Student: The target is an RNA-binding transcriptional accessory protein from Flavobacteriia, possibly just one domain of it.

Target sequence: MKNITNFGCFVDIGIKESGLVHISQLKVGFVSDVNEVVKLHQHVDVKVTEVDEDRKRIQLTMIL

Starting antibody Fv: VH: EVQLVESGGGLVQPGGSLRLSCAASGFDFDESAIHWVRQAPGKGLEWVAGIILYFDETYYADSVKGRFTISADTSKNTAYLQMNSLRAEDTAVYYCAREGNYEEKYGFYWGQGTLVTVSS VL: DIQMTQSPSSLSASVGDRVTITCRASQFVYSNRLAWYQQKPGKAPKLLIYGASSLQSGVPSRFSGSGSGTDFTLTISSLQPEDFATYYCQQSNYPSSTFGQGTKVEIK

Predicted starting complex, target first:
């Protein structure tokens, strides 16, 4: 867990680009605050859901 | 080091259009949320719109929904507010703001503002 | 949306006075999403307090914030001439934000 924002968290996935877990993808059900689910520097299991190669954006989910 | 510079304000007639720009530097623009907040003369602060750049997600206050469009150009580190169908009540100083992350406790970091006057 | 109501809307005070401004939210606001701003005429708002109680760099220690949930307080322990301004609270629970209507602090 690299960076926590109001809308989700940026995760170091072992490559140059970080991936982003949207707040809706942190767990099943409603999440009102990202900090209730994750902590800075936490190790989390993620799955890639989208890759935008042109913008170098990687979307992730924590709902496996 | 965080810098936000608004531009594009001016005088416009009711029903007219105007596009505001917010040039940003000193932070990771693509990983940020950018907001527009306005202040009518002698009045309080009113949040207008926000954009989450990584998801291209946009949000609007009810007072501007359908008339204003927030957007961004990551290659220029610039956010925009397209204002259409302007009304006298849209007269305000428009501020661009960056939303801080968790370590910054989500505080807004403001530009200097640009004045929009909607008058006949 | 979450409405933020400040009290009082205005006040008059003398240099050296203790000033207390309250902000009440219509719904729960996470403390790390509550901020206080100072604004002087013709200037952009200046962040004073973030995370309900944390002092922004360069802000004098006479400013303090407290509260949680729906009730938050900004206190100026000994009012100084440069503190005459308008103060705003802000909540930023995802995805939108709202501001209180402001509290104008004037010279008595």
């Amino acid at each position: 867990m690299k960076n926590i924002t109001n809308f989700g968290c940026f995760v170091d996935i072992g490559i140059k680009e970080s991936g982003l877990v949207h707040i809706s993808q942190l767990k099943v059900g409603f999440v009102s605050d990202v900090n209730e689910v994750v902590k800075l520097h936490q190790h989390v299991d993620v799955k890639v859901t989208e890759v935008d190669e042109d913008r170098k954006r990687i979307q992730l989910t924590m709902i496996l | 080091e965080v810098q936000l510079v608004e531009s594009g304000g001016g005088l416009v007639q009711p029903g007219g259009s105007l596009r505001l720009s917010c040039a940003a530097s000193g932070f990771d623009f693509d990983e940020s949320a950018i907001h527009w907040v306005r202040q009518a003369p002698g009045k309080g602060l009113e949040w207008v719109a926000g954009i989450i750049l990584y998801f291209d997600e946009t949000y609007y206050a009810d007072s501007v929904k359908g008339r204003f469009t927030i957007s961004a150009d990551t290659s220029k580190n610039t956010a925009y507010l397209q204002m259409n169908s302007l009304r006298a009540e849209d007269t305000a100083v428009y501020y661009c703001a960056r939303e801080g992350n968790y370590e910054e406790k989500y505080g807004f970091y403001w530009g200097q503002g640009t004045l929009v006057t909607v008058s006949s | 949306d979450i409405q933020m109501t400040q009290s009082p809307s205005s006040l008059s005070a003398s240099v050296g006075d203790r000033v207390t401004i309250t902000c009440r939210a219509s719904q729960f606001v996470y403390s790390n999403r509550l901020a206080w701003y100072q604004q002087k005429p013709g200037k952009a708002p200046k962040l004073l307090i973030y995370g309900a109680s944390s002092l922004q760099s360069g802000v004098p220690s006479r400013f303090s914030g407290s509260g949680s949930g729906t009730d938050f307080t900004l206190t100026i322990s000994s009012l100084q001439p440069e503190d005459f301004a308008t103060y705003y609270c802000q909540q930023s629970n995802y995805p939108s934000s709202t501001f209180g209507q402001g509290t104008k602090v004037e010279i008595k």

Tutor: All structures here are computed, and every change in binding reflects how a model rates the predicted interface, not a measurement.

Student: Numbering each chain sequentially, what does VL N32R in CDR-L1 do?

Tutor: Predicted affinity stays about the same. The parent has no reliable pose, whereas the variant's Arg32 lies against target Asp33 and Asn35 and forms salt bridges with Asp33 and Glu36. The charges match, but that brings no clear gain here, and the parent stays.

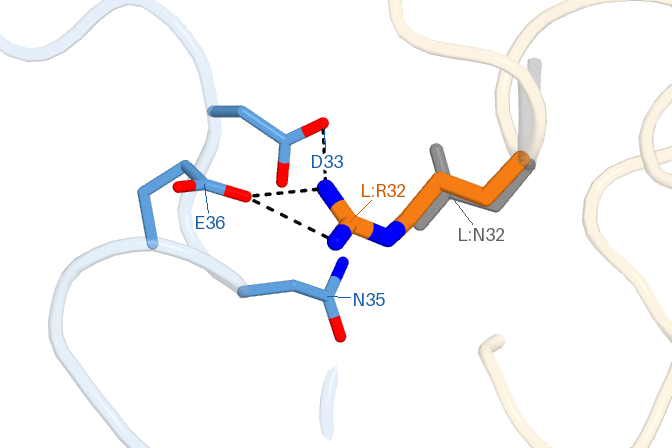
VL N32R is shown by target Asp33, Asn35 and Glu36, with the old side chain gray, the new one orange and target residues blue. Here and below, any dashes link polar atoms that lie close in one sampled model; some don't hold up in repeat predictions, and the text doesn't count them.

Student: What about VH Y54L, in CDR-H2?

Tutor: The modelled interaction gets weaker, so Tyr54 stays. Leucine gives up the ring and hydroxyl, but neither version docks convincingly, so no particular contact explains the loss.

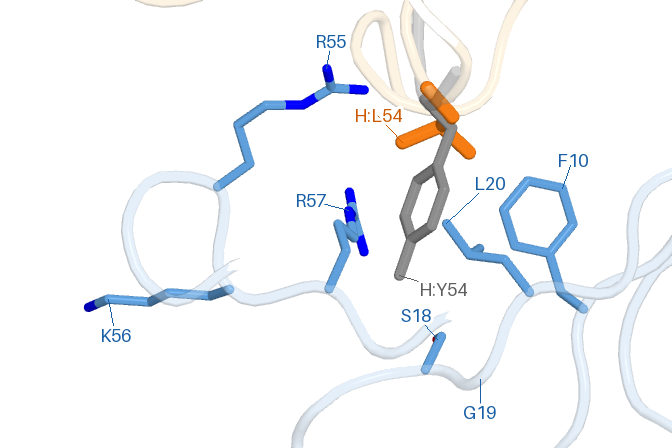
VH Y54L is shown near target Phe10, Leu20 and Arg57.

Student: And VL R33H, in CDR-L1?

Tutor: No real change in affinity is expected. Histidine is shorter and mostly neutral, yet the pose is uncertain with either residue. The edit is set aside.

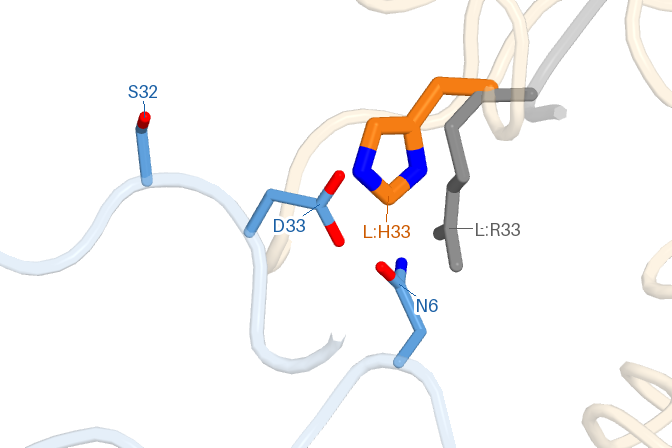
VL R33H is shown near target Asn6, Ser32 and Asp33.

Student: How does VH L53F/Y54I/F55Y/E99T fare?

Tutor: It is expected to reduce affinity and is dropped. It reshuffles the bulky residues of CDR-H2 and removes a charge from CDR-H3, still without a dependable pose. Tyr54 is lost again, but any of these edits could be responsible.

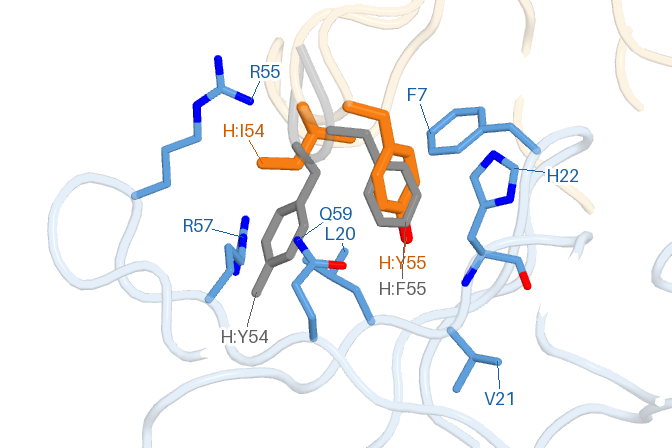
VH Y54I/F55Y is shown near target Phe7, Leu20, His22 and Arg57.

Student: What comes of VH K105N, in CDR-H3?

Tutor: The modelled interaction is essentially unchanged. Trading a positive charge for a neutral amide leaves the docking unresolved, and Lys105 remains.

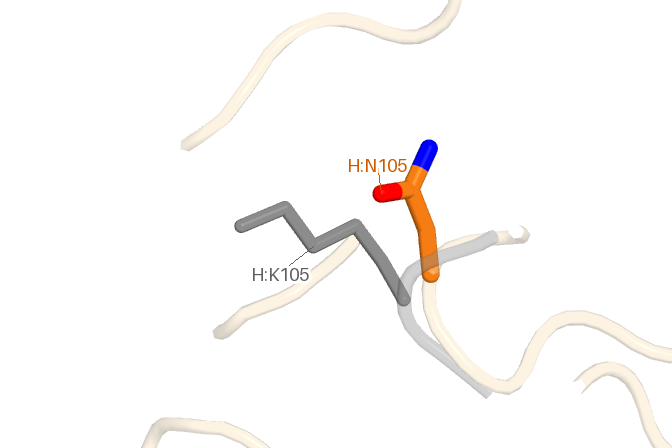
VH K105N is shown, with no target residue close enough to draw.

Student: And VH E57M, in CDR-H2?

Tutor: Expected affinity holds level. Met57 rests against target His22, where the parent offers no trustworthy contacts for comparison. That nonpolar contact brings no evident benefit, so Glu57 stays.

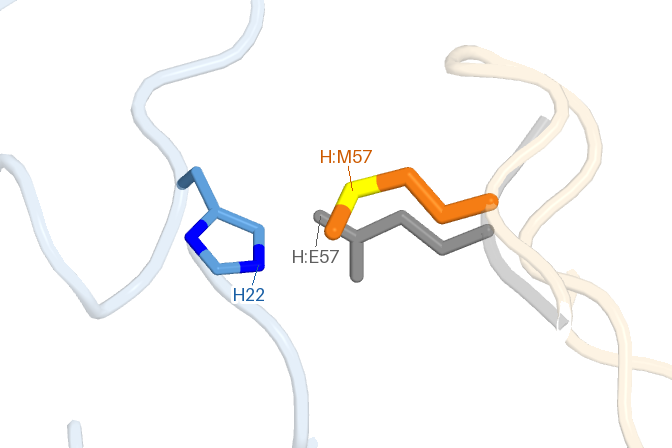
VH E57M is shown with target His22.

Student: What does VH F55L do in the same loop?

Tutor: It makes little difference to predicted affinity. Leu55 settles against target Leu20 and Gln59, which suggests an aliphatic side chain can fit here. The starting design remains the parent.

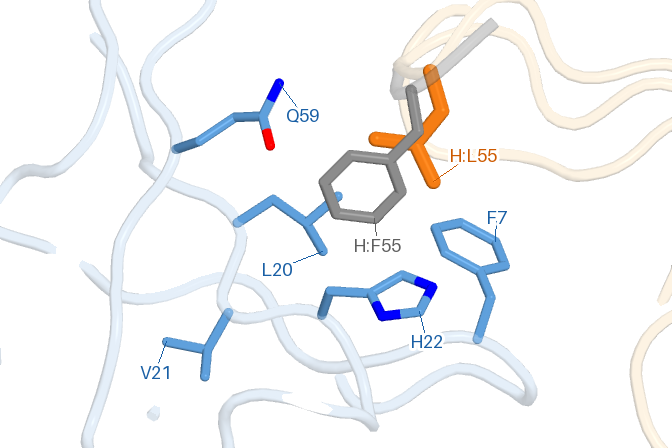
VH F55L is shown near target Leu20, His22 and Gln59.

Student: What happens with VH S32R/N101T together with VL R33H/N93S?

Tutor: The modelled interaction gets stronger, and this becomes the parent. A defined pose now appears. VL His33 lies against target Asp33 and hydrogen-bonds to it and to Asn6, while VH Thr101 in CDR-H3 meets target Asn3. VH Arg32 in CDR-H1 only grazes target Phe7, and VL Ser93 in CDR-L3 makes no lasting contact.

Histidine can donate and accept hydrogen bonds, which suits those polar partners. But R33H alone was neutral, so the credit belongs to the combination.

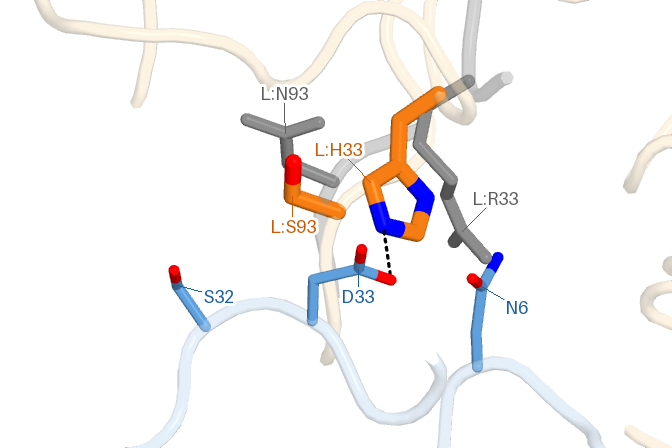
VL R33H/N93S is shown near target Asn6, Ser32 and Asp33.

Student: On that parent, what about VH R32M/E99T/Y102F/E103L?

Tutor: Predicted affinity falls, and the set is rejected. In the parent, VH Glu99 hydrogen-bonds to target Asn6. VH Tyr102 pairs backbone to backbone with target Ile4 and touches Ile4 and Asn35, and VH Glu103 lies against target Leu40. The variant has no clear pose. Stripping polar groups from CDR-H3 may be the cause, though the edits cannot be separated.

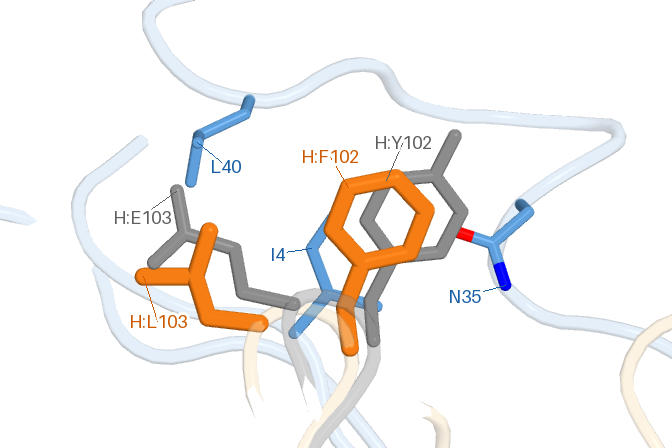
VH Y102F/E103L is shown with target Ile4, Asn35 and Leu40.

Student: And VL Y30D, in CDR-L1?

Tutor: The modelled interaction is about as strong as before. Tyr30 covers target Ser32, Asp33 and Glu36. Aspartate hydrogen-bonds to Ser32 and still touches Asp33, but puts a negative charge near both acids, so the new bond and the repulsion may cancel. Contact with target Asn6 also shifts, with VL His33 packing there and VL Tyr94 letting go. Tyr30 is retained.

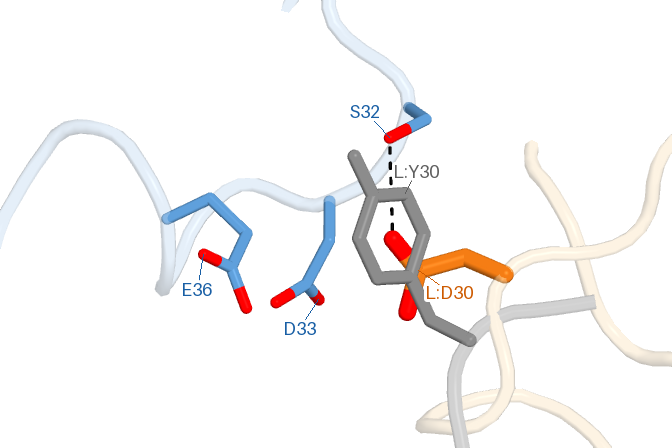
VL Y30D is shown with target Ser32, Asp33 and Glu36.

Student: What is the effect of VH A33I, in CDR-H1?

Tutor: It is expected to reduce affinity. Ala33 sits against target Phe7, and with isoleucine the pose becomes uncertain. There is probably too little room beside that ring for a branched side chain, so alanine stays.

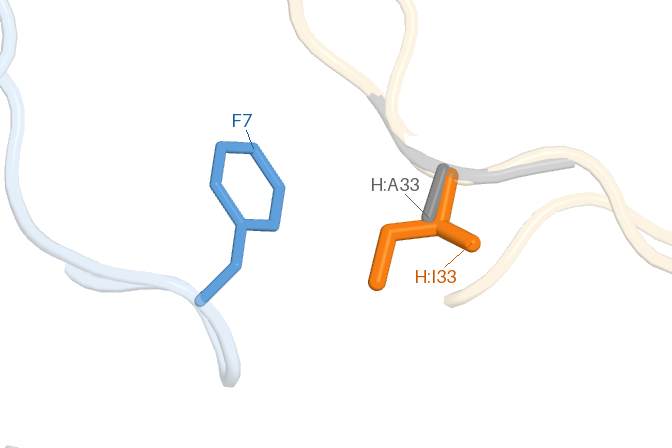
VH A33I is shown with target Phe7.

Student: How does VL N32R do on the current parent?

Tutor: This time it is expected to enhance affinity, and it is carried forward. Asn32 hydrogen-bonds to target Asp33. Arginine reaches further, forming salt bridges with Asp33 and Glu36 and lying along Asp33 and Asn35, while VH Tyr102 loses its contact with target Asn35.

These are the same arginine contacts as in the first round. A plausible reading is that matching the acidic patch pays off only once the rest of the interface is settled.

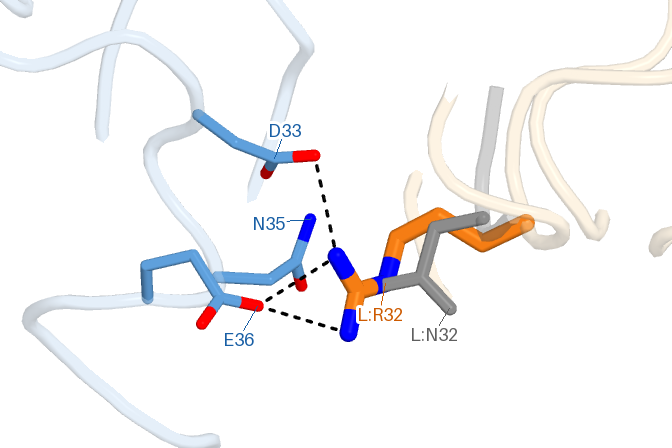
VL N32R is shown with target Asp33, Asn35 and Glu36.

Student: What about VH A33W/Y54V/E57Q with VL Y94K?

Tutor: The modelled interaction gets far weaker, and the parent stands. In the parent, VH Tyr54 nestles among target Phe10, Leu20, Arg57 and Ile58 and hydrogen-bonds to the Ile58 backbone. VL Tyr94 in CDR-L3 touches target Asn6, Phe7 and Ile23, and both it and VH Glu57 hydrogen-bond to target His22.

The variant cannot be placed reliably. Removing both tyrosines and forcing tryptophan beside target Phe7 could each hurt, but this round isolates no single edit.

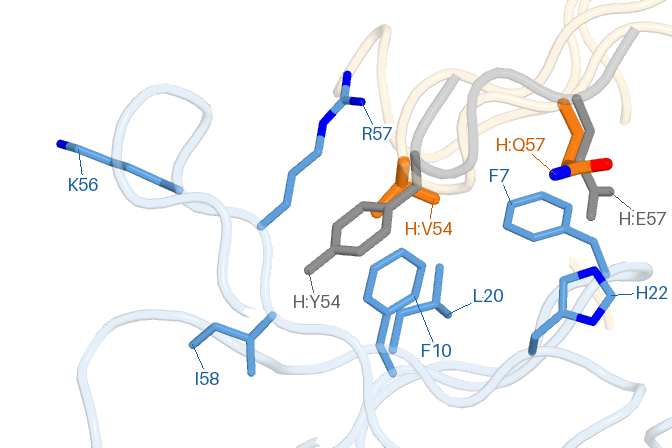
VH Y54V/E57Q is laid onto the parent's pose near target Phe10, Leu20, His22 and Arg57.

Student: And VH Y102E, in CDR-H3?

Tutor: Affinity is predicted to drop, so Tyr102 stays. Glutamate keeps the backbone bond and packing with target Ile4, and adds contact with Leu40 and a hydrogen bond to Asn35. VH Thr101 trades packing on target Asn3 for a hydrogen bond and touches Thr5, while VH Glu103 reaches target Asn3.

The added contacts do not explain the loss. Perhaps holding a charge against nonpolar Ile4 and Leu40 costs more than they return.

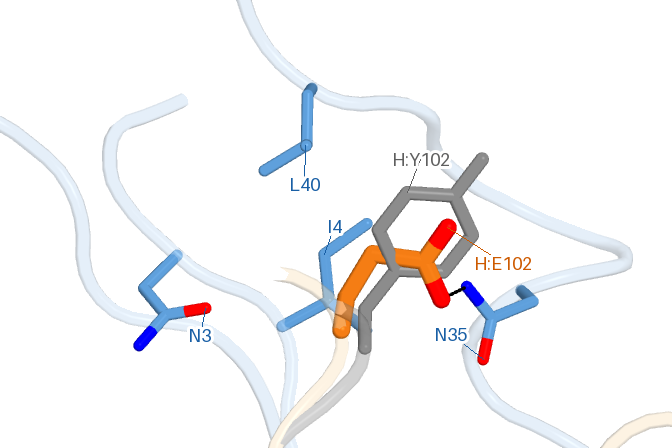
VH Y102E is shown with target Asn3, Ile4, Asn35 and Leu40.

Student: What does VL S92L do in CDR-L3?

Tutor: It weakens the modelled interaction and is dropped. Both residues hydrogen-bond to target Asn6 through their backbone, so the larger side chain adds nothing directly. Elsewhere, VH Thr101, VH Tyr102 and VL Tyr30 gain contact with target Thr5, Leu40 and Ser32, respectively. Leucine may strain the loop, but the contacts give no clear reason.

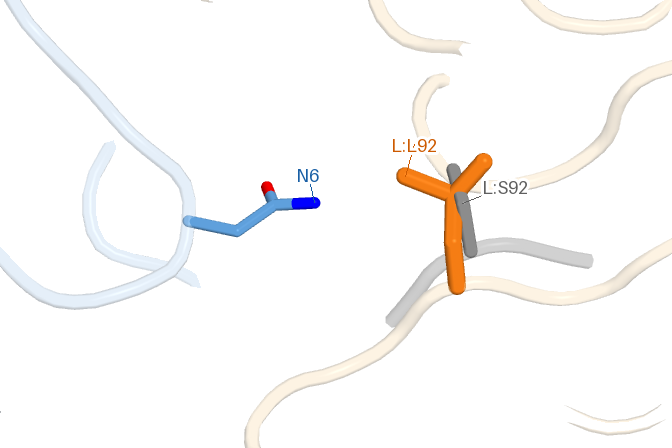
VL S92L is shown with target Asn6.

Student: How about VH F55V, in CDR-H2?

Tutor: This edit is expected to enhance affinity and joins the parent. Phe55 spreads across target Phe7, Leu20, His22 and Gln59, whereas valine touches only His22. VH Tyr102 gains contact with target Leu40, and VH Tyr54 stops packing against target Ile58.

The smaller footprint does not itself explain the gain, though less bulk may let the loops seat better. Leucine was neutral on the starting design, so the benefit could depend on valine's shape or on the newer parent.

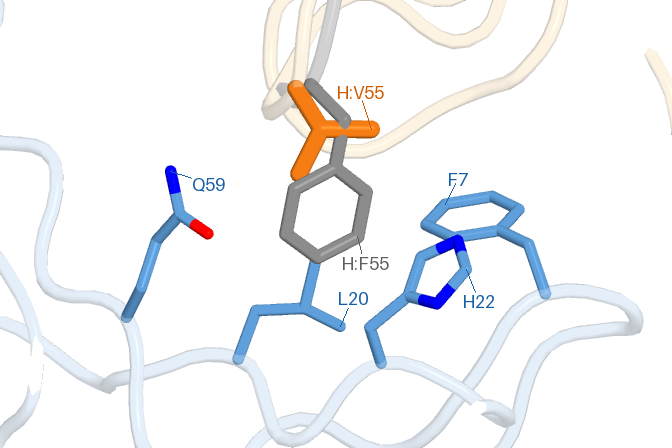
VH F55V is shown with target Phe7, Leu20, His22 and Gln59.

Student: With valine in place, what does VH Y102E do?

Tutor: Again the modelled interaction gets weaker, and the edit is rejected. Both residues pair with the backbone of target Ile4 and touch Ile4 and Leu40, and glutamate adds a hydrogen bond to Asn35. VH Thr101 gains contacts with target Asn3 and Thr5, and VH Tyr54 returns to target Ile58, but VH Tyr106 stops packing against target Asn35. The repeat supports the inference that this nonpolar spot suits tyrosine better than a carboxylate.

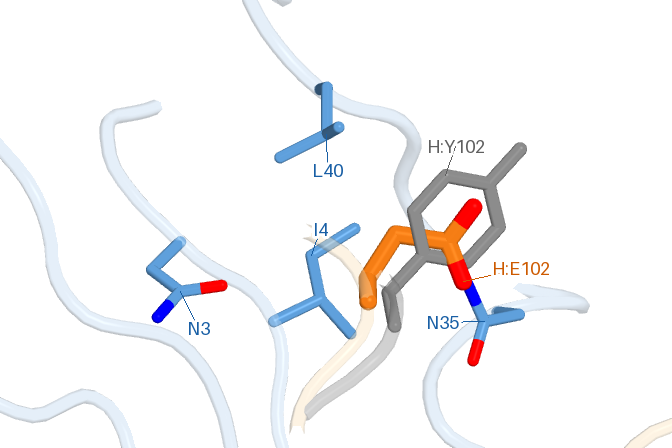
VH Y102E is shown on the updated parent with target Asn3, Ile4, Asn35 and Leu40.

Student: Which design comes out best overall?

Tutor: The one carrying VH S32R/F55V/N101T and VL N32R/R33H/N93S. Its modelled interaction is far stronger than that of the starting design, though confidence in the interface is only moderate.

Final sequence: VH: EVQLVESGGGLVQPGGSLRLSCAASGFDFDERAIHWVRQAPGKGLEWVAGIILYVDETYYADSVKGRFTISADTSKNTAYLQMNSLRAEDTAVYYCAREGTYEEKYGFYWGQGTLVTVSS VL: DIQMTQSPSSLSASVGDRVTITCRASQFVYSRHLAWYQQKPGKAPKLLIYGASSLQSGVPSRFSGSGSGTDFTLTISSLQPEDFATYYCQQSSYPSSTFGQGTKVEIK

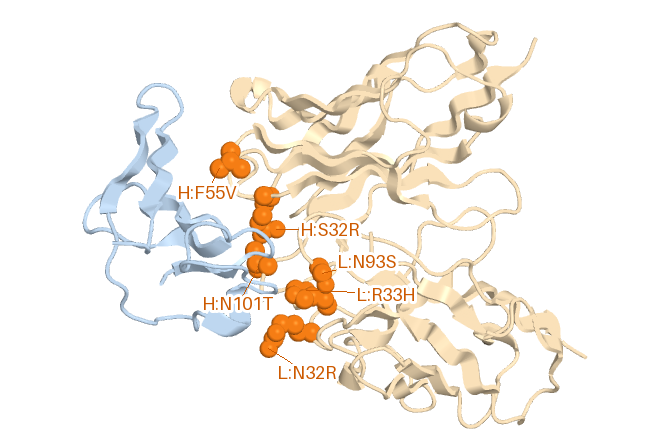
The final complex shows the target in pale blue and the binder in pale orange, with side chains that differ from the start as orange spheres.

Student: So what does this target want from a binder?

Tutor: The predictions favor a positive charge at VL 32, facing target Asp33 and Glu36. Target Asn6 draws hydrogen bonds from VL His33, VH Glu99 and the backbone of VL Ser92.

Tyrosines supply much of the modelled packing: VH Tyr54 at target Phe10, Leu20 and Arg57, VH Tyr102 at Ile4 and Leu40, VH Tyr106 at Thr5, Asn6 and Asn35, and VL Tyr94 at Asn6, Phe7 and Ile23. VH Asp30 and Asp56 form salt bridges with target Arg57, and Asp56 also with Arg55, although neither aspartate was varied.

Small side chains are favored at VH 33 beside target Phe7, at VH 55 beside target His22, and at VL 92. The predictions argue against adding bulk at VH 33 or VL 92, putting glutamate at VH 102, or trading VH Tyr54 for an aliphatic residue, even where a swap appears to add contacts.